The binder covered a largely hydrophobic face of a β-sheet, together with the strand near the N-terminus that formed its edge. This surface belonged to the target, an (S)-ureidoglycine aminohydrolase cupin domain-containing protein from Pseudomonadota.

Target sequence: MPITIIPHSASGSDLTDDGPVGRPLSQPPCHTRSFELDLEGAGQNRTGLWECTVGSYERQIAEAEVMHILAGECLFTPTGGTPIRIKTGDTLFFPANTTGIWEIVEPLRKVYVILQ

Starting sequence of the 80-residue minibinder: MKLKLVSEDLTTEPEDGDEDNSYTIRILVYEGKDDDGKIVTVIIIIVIKKKNGKTITYLIIIIVYDDKAYLVFVLLSEKQ

Backbone model:
């Protein structure tokens, strides 16, 4: 069973710049950085690291996703729901097709697992 | 080193409104300290996916220690 190390502290220097989010609600828009891991045993599932700068945006989580927050803080307001505060140390599960508004109040860094 | 359970959650969510398709997620969070007082966090995530009569179980382990995270992903079972 291979162990994959996410090798950097919260600042993450190996991440690829993805540019601005697709549906920004703030100016300047949030920018993301990411690095997808290739894990033995994951099959079709996708895992990796993701960071996002301060701001707000609208996003659908198309596939079911588990997240663990390594740094930062945000609010997530699901469509038709109430805001959820998400912070460093939290582990969360999002069902497929979760839609809502993300407000990043401190730069966010997470480990993700996208289930397929 | 002694690890103590500090959080446990269990959630079952139907997928796309179809009661035959679901995710059951169990999240267990353990904490401990090494001899230097550094915090170790171990997150164990068990995912049971039911889709079209098939059940797949995954084990995901995240260890956070000394400003690093370690990830292990295991397919535990797949049953038709």
């Amino acid at each position: 069973m291979p162990i994959t190390i996410i090798p950097h502290s919260a600042s993450g220097s190996d991440l690829t710049d993805d540019g601005p989010v697709g549906r920004p609600l703030s100016q300047p828009p949030c920018h993301t950085r990411s690095f997808e891991l290739d894990l033995e045993g994951a099959g079709q599932n996708r895992t990796g690291l993701w960071e996002c700068t301060v701001g707000s945006y609208e996003r659908q989580i198309a596939e079911a996703e588990v997240m663990h927050i390594l740094a930062g803080e945000c609010l997530f307001t699901p469509t038709g729901g109430t805001p959820i505060r998400i912070k460093t140390g939290d582990t969360l599960f999002f069902p497929a097709n979760t839609t809502g508004i993300w407000e990043i109040v401190e730069p966010l860094r997470k480990v993700y697992v996208i289930l397929q | 080193m002694k690890l103590k359970l500090v959080s446990e959650d269990l959630t079952t969510e139907p997928e796309d409104g179809d009661e035959d398709n679901s995710y059951t997620i169990r999240i267990l969070v353990y904490e401990g300290k090494d001899d230097d007082g550094k915090i170790v966090t171990v997150i164990i995530i068990i995912v049971i996916k039911k889709k079209n009569g098939k059940t797949i179980t995954y084990l995901i382990i995240i260890i956070v220690y000394d400003d690093k995270a370690y990830l292990v992903f295991v397919l535990l079972s797949e049953k038709q």

All structures and binding effects described here were computed, and none was measured. Each mutant of the binder was compared with its parent sequence, the best design up to that point.

## Mutant 1: position 47

The mutation p.Val47Tyr replaced a strand 3 valine that rested on target Leu115. It was flagged for a large predicted affinity gain, and the mutant became the parent sequence. Tyrosine kept that contact, reached target Asn45 and Gln116, and hydrogen-bonded to the Gln116 backbone. Its long ring and polar tip probably suited this boundary between hydrophobic and polar surface.

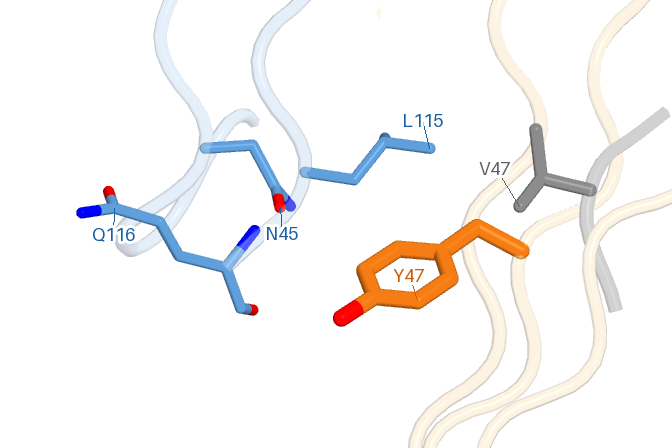
The p.Val47Tyr site, with the old side chain gray, the new one orange, and target Asn45, Leu115 and Gln116 blue. In every panel, a dashed line is a polar contact in that particular model; the text counts only contacts that most of the models share.

## Mutant 2: positions 62 and 68

In strand 4, p.Ile62Ala shortened a residue that grazed target Val111 and Val113, while in strand 5, p.Lys68Tyr replaced one without a stable partner. Incorporating both was predicted to reduce affinity sharply, and they were dropped. The complex could not be modelled reliably. Alanine may have left a cavity, although the two effects were not separated.

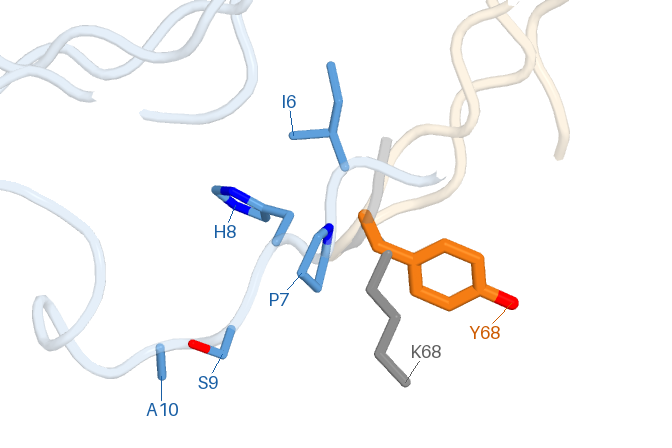
The p.Lys68Tyr site beside target residues Ile6 through Ala10.

## Mutant 3: positions 43 and 75

This mutant combined p.Ile43Leu, where strand 3 met target His68 and Thr91, with p.Leu75Trp, where strand 5 brushed target Gly41. Predicted binding worsened greatly, so the parent sequence stood. No dependable binding arrangement emerged. Either leucine's different branching or tryptophan's bulk could have been responsible.

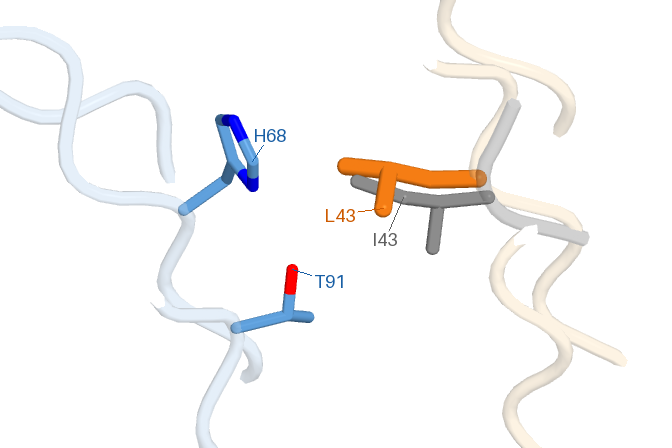
The p.Ile43Leu site with target His68 and Thr91.

## Mutant 4: position 43

The single mutation p.Ile43Val trimmed the same isoleucine, which lay against target His68 and Thr91. The prediction flagged an affinity loss, and it was set aside. Valine retained target Thr91, but both it and binder Thr41 lost target His68, suggesting that isoleucine's extra carbon helped hold this patch together.

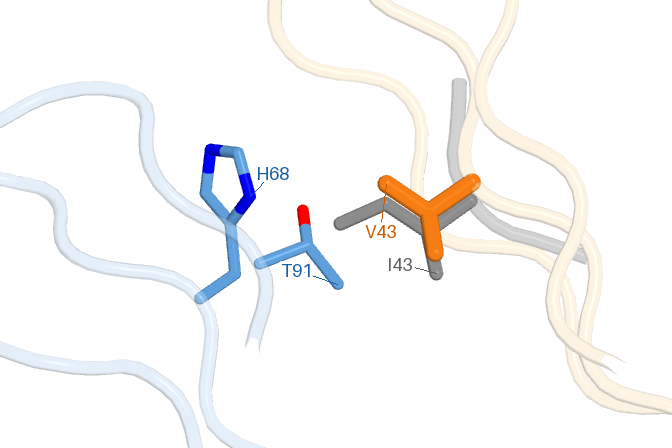
The p.Ile43Val site with target His68 and Thr91.

## Mutant 5: positions 69 and 72

Within strand 5, p.Ala69Val enlarged a residue that skimmed target His8, and p.Val72Ala shrank one that contacted target Ile3. Incorporating the pair was predicted to boost affinity, and both were carried forward. Binder Val69 packed against target Ile6 and Leu70 and formed a backbone hydrogen bond with Ile6, while binder Ala72 met target Met1. Valine's preference for β-strands may have improved the edge pairing, but neither mutation was tested alone.

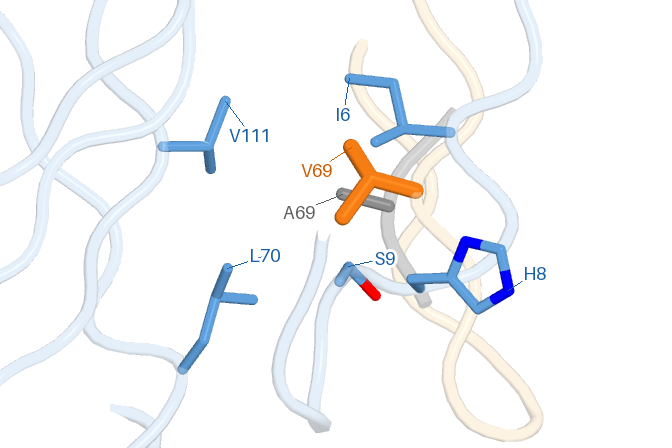
The p.Ala69Val site with target Ile6, His8, Ser9, Leu70 and Val111.

## Mutant 6: positions 67 and 68

The loop mutation p.Asp67Gly altered a residue whose backbone hydrogen-bonded to target Ser9. Beside it, p.Lys68Tyr replaced a lysine now lightly touching target Ile5, Ile6 and Ser9. Predicted binding held, and neither was kept. Glycine bonded to the backbone of target His8 instead, and tyrosine lay on target Ile5 and Pro7, apparently without net benefit.

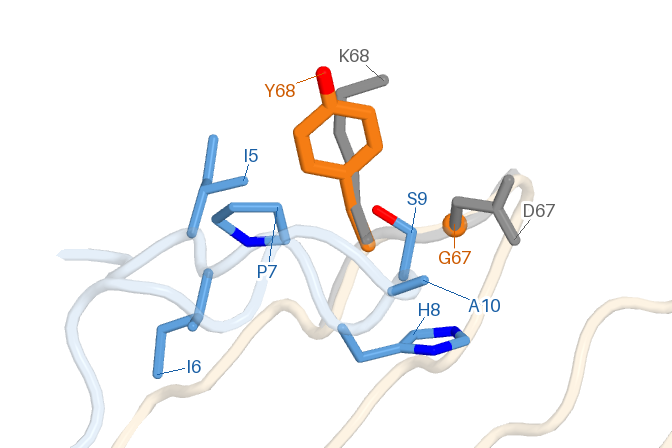
The p.Asp67Gly and p.Lys68Tyr sites along target residues Ile5 through Ala10.

## Mutant 7: positions 67 and 71

The mutations p.Asp67Arg and p.Leu71Phe changed loop and strand 5 residues whose backbones paired with target Ser9 and Thr4, respectively. They were flagged for a predicted affinity loss and discarded. Arginine's backbone bonded to target His8. Phenylalanine kept the Thr4 bond and contacted target Ile6, Leu37, Leu39, Thr47 and Val111. These added contacts did not explain the loss, which might have reflected crowding or the reversed loop charge.

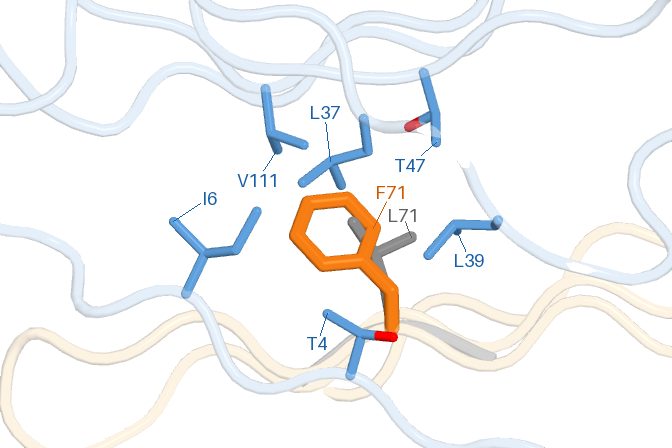
The p.Leu71Phe site among target Thr4, Ile6, Leu37, Leu39, Thr47 and Val111.

## Mutant 8: positions 72 and 75

Two amides entered strand 5 through p.Ala72Asn, at a contact with target Met1, and p.Leu75Gln, at the fringe of target Gly41. Incorporating them was not expected to alter affinity appreciably, and the parent sequence remained. Asparagine lay against target Ile3, while glutamine still only grazed Gly41. Both positions seemed peripheral enough to accept polar groups.

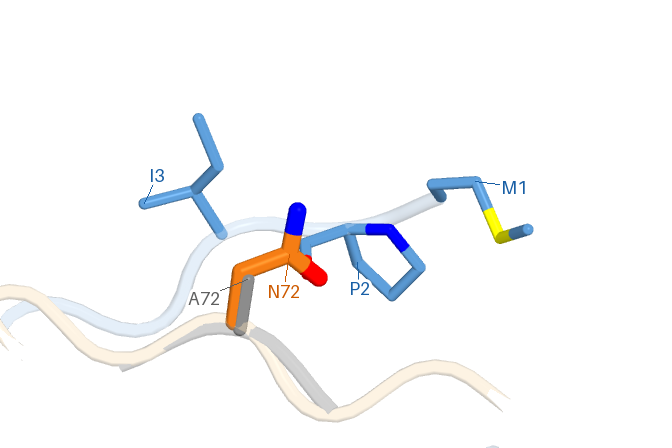
The p.Ala72Asn site with target Met1, Pro2 and Ile3.

## Mutant 9: positions 47 and 58

Here p.Tyr47Glu replaced the ring lying on target Asn45, Leu115 and Gln116, and p.Tyr58Phe changed a strand 4 residue that skirted target Gly41 to Gly43 and Asn45. Modelled binding worsened severely, and the pair was rejected. Neither new residue maintained contact with the target. Placing a charge beside hydrophobic Leu115 was a plausible cause, though the hydroxyl lost from binder position 58 could have contributed.

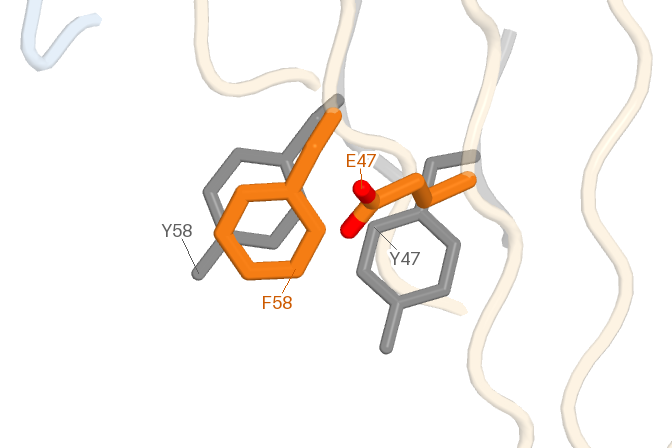
The p.Tyr47Glu and p.Tyr58Phe sites, with the parent binder overlaid on the new pose and no target residue near enough to draw.

## Mutant 10: position 74

In strand 5, p.Val74Lys replaced a valine touching target Met1. It was flagged as making little difference to predicted affinity and was not retained. Lysine preserved the contact, perhaps through its hydrocarbon stem, with its charge left in solvent.

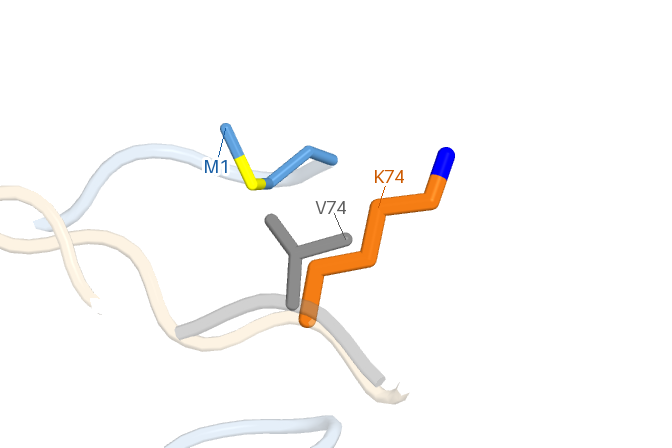
The p.Val74Lys site with target Met1.

## Mutant 11: positions 41 and 45

Strand 3 received p.Thr41Tyr, opposite target His68, and p.Ile45Val, over target Val66 and Val113. Incorporating both was predicted to reduce affinity greatly, so neither was adopted. The binder sat differently, and neither position engaged the target steadily. Excess bulk at the first site or weaker hydrophobic packing at the second may have displaced it.

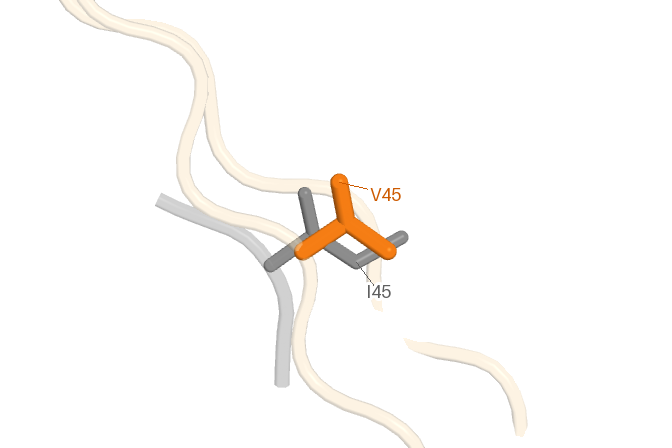
The p.Ile45Val site, with the parent binder overlaid on the new pose and no target residue within drawing range.

## Mutant 12: position 25

The mutation p.Ile25Val shortened a strand 2 side chain resting on target Phe93 and Leu115. Computed binding held, leaving the parent sequence in place. Valine reached both partners, so the extra carbon appeared dispensable here, unlike at binder position 43.

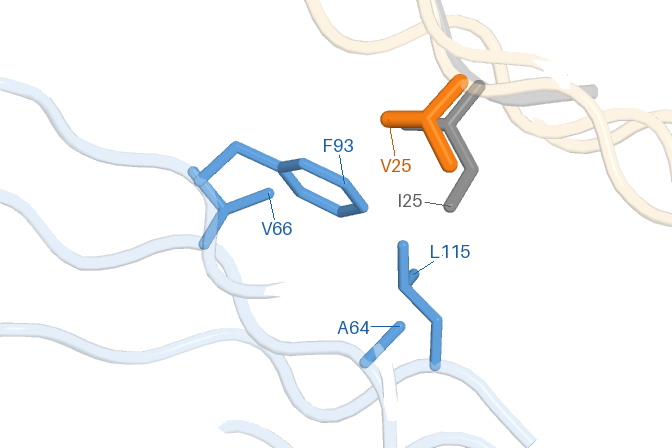
The p.Ile25Val site with target Ala64, Val66, Phe93 and Leu115.

## Mutant 13: positions 41 and 62

This mutant joined p.Thr41Asn, at the contact with target His68, to p.Ile62Val, at the margin of target Val111 and Val113. The prediction flagged essentially no affinity change, and neither was kept. Both residues preserved their contacts, suggesting that modest size changes were easier to accommodate than the earlier tyrosine and alanine.

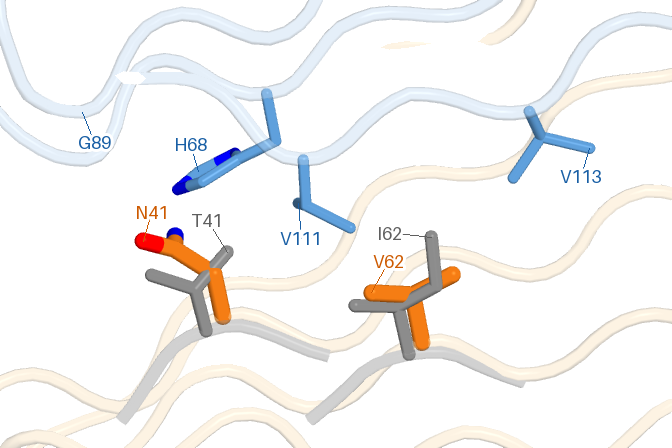
The p.Thr41Asn and p.Ile62Val sites with target His68, Gly89, Val111 and Val113.

## Mutant 14: positions 9 and 23

In strand 1, p.Asp9Ile replaced an aspartate with no lasting target contact, and in strand 2, p.Tyr23Lys replaced a tyrosine that just reached target Ala96. Incorporating them was predicted to boost affinity, and this mutant became the parent sequence. Isoleucine packed against target Phe93, and lysine formed a salt bridge with target Glu63. The gain could have come from hydrophobic burial, charge pairing or both.

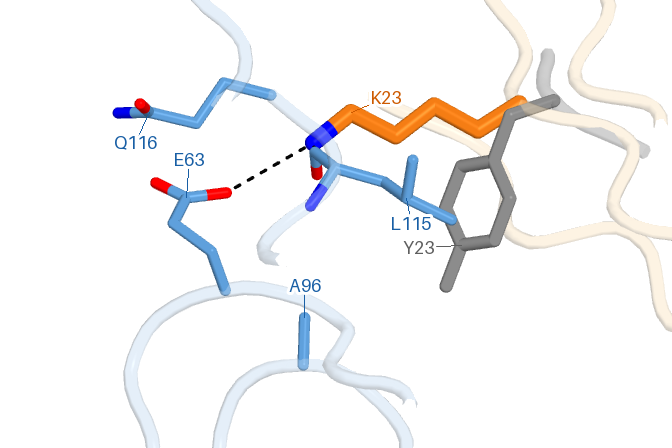
The p.Tyr23Lys site with target Glu63, Ala96, Leu115 and Gln116.

## Mutant 15: position 25

In the new parent sequence, p.Ile25Val again shortened the residue covering target Phe93 and Leu115. Predicted binding held, and isoleucine stayed. Valine kept both contacts, which probably sufficed, although binder Val64 drew away from target His68.

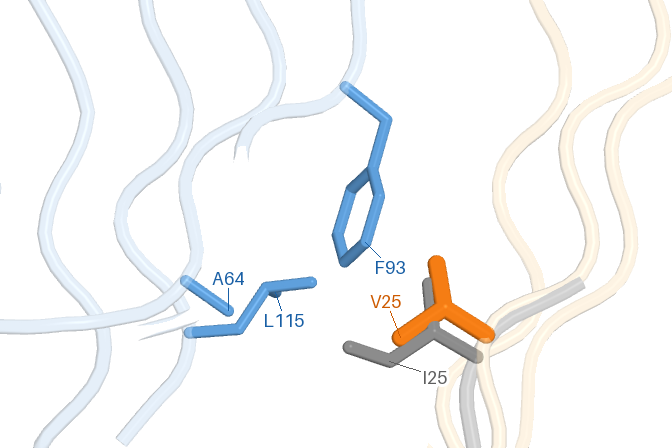
The p.Ile25Val site with target Ala64, Phe93 and Leu115.

## Mutant 16: positions 13 and 74

The strand 1 mutation p.Glu13Met, at a glancing contact with target Pro95 and Ala96, accompanied p.Val74Lys, next to target Met1. The pair was flagged as roughly neutral for predicted affinity and left out. Methionine only brushed target Ala64 and Phe93, presumably burying little surface, while lysine stayed on target Met1.

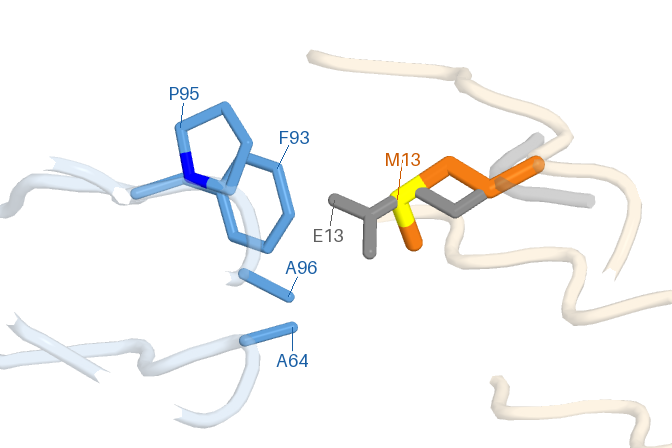
The p.Glu13Met site with target Ala64, Phe93, Pro95 and Ala96.

## The resulting design

Mutant 14 ranked best overall, with far better predicted binding than the starting sequence and a confidently modelled interface. It carried p.Asp9Ile, p.Tyr23Lys, p.Val47Tyr, p.Ala69Val and p.Val72Ala.

Final sequence: MKLKLVSEILTTEPEDGDEDNSKTIRILVYEGKDDDGKIVTVIIIIYIKKKNGKTITYLIIIIVYDDKVYLAFVLLSEKQ

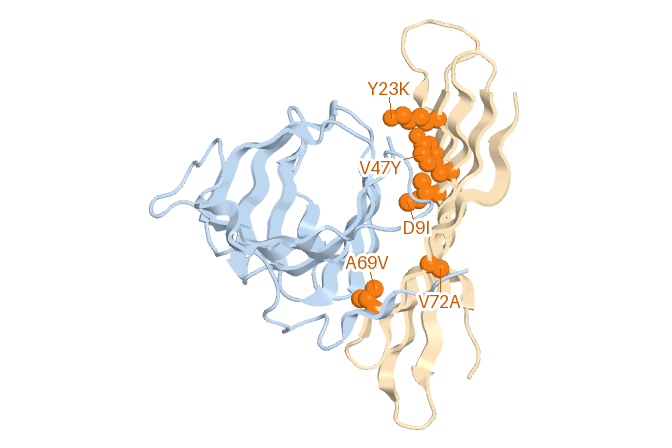
The final complex, with the target pale blue, the binder pale orange and the mutated side chains as orange spheres.

The predictions favored a hydrophobic sheet laid across the target's own. Binder Ile43 covered target His68 and Thr91, binder Ile45 covered target Val66 and Val113, and binder Ile9, Ile27 and either isoleucine or valine at 25 surrounded target Phe93. At the rim, the preferred design paired binder Tyr47, the clearest single gain, with target Leu115 and Gln116, and binder Lys23 with target Glu63. Along the edge strand, binder Val69 and Leu71 supplied backbone hydrogen bonds and aliphatic packing, with binder Phe73 seated nearby.

Binder positions 72, 74 and 75 tolerated polar residues. The predictions argued against shortening Ile43. Less certainly, because these mutations came in pairs, they also disfavored leucine at 43, an acid at 47, valine at 45, alanine at 62, arginine at 67, and aromatic bulk at 41, 71 or 75.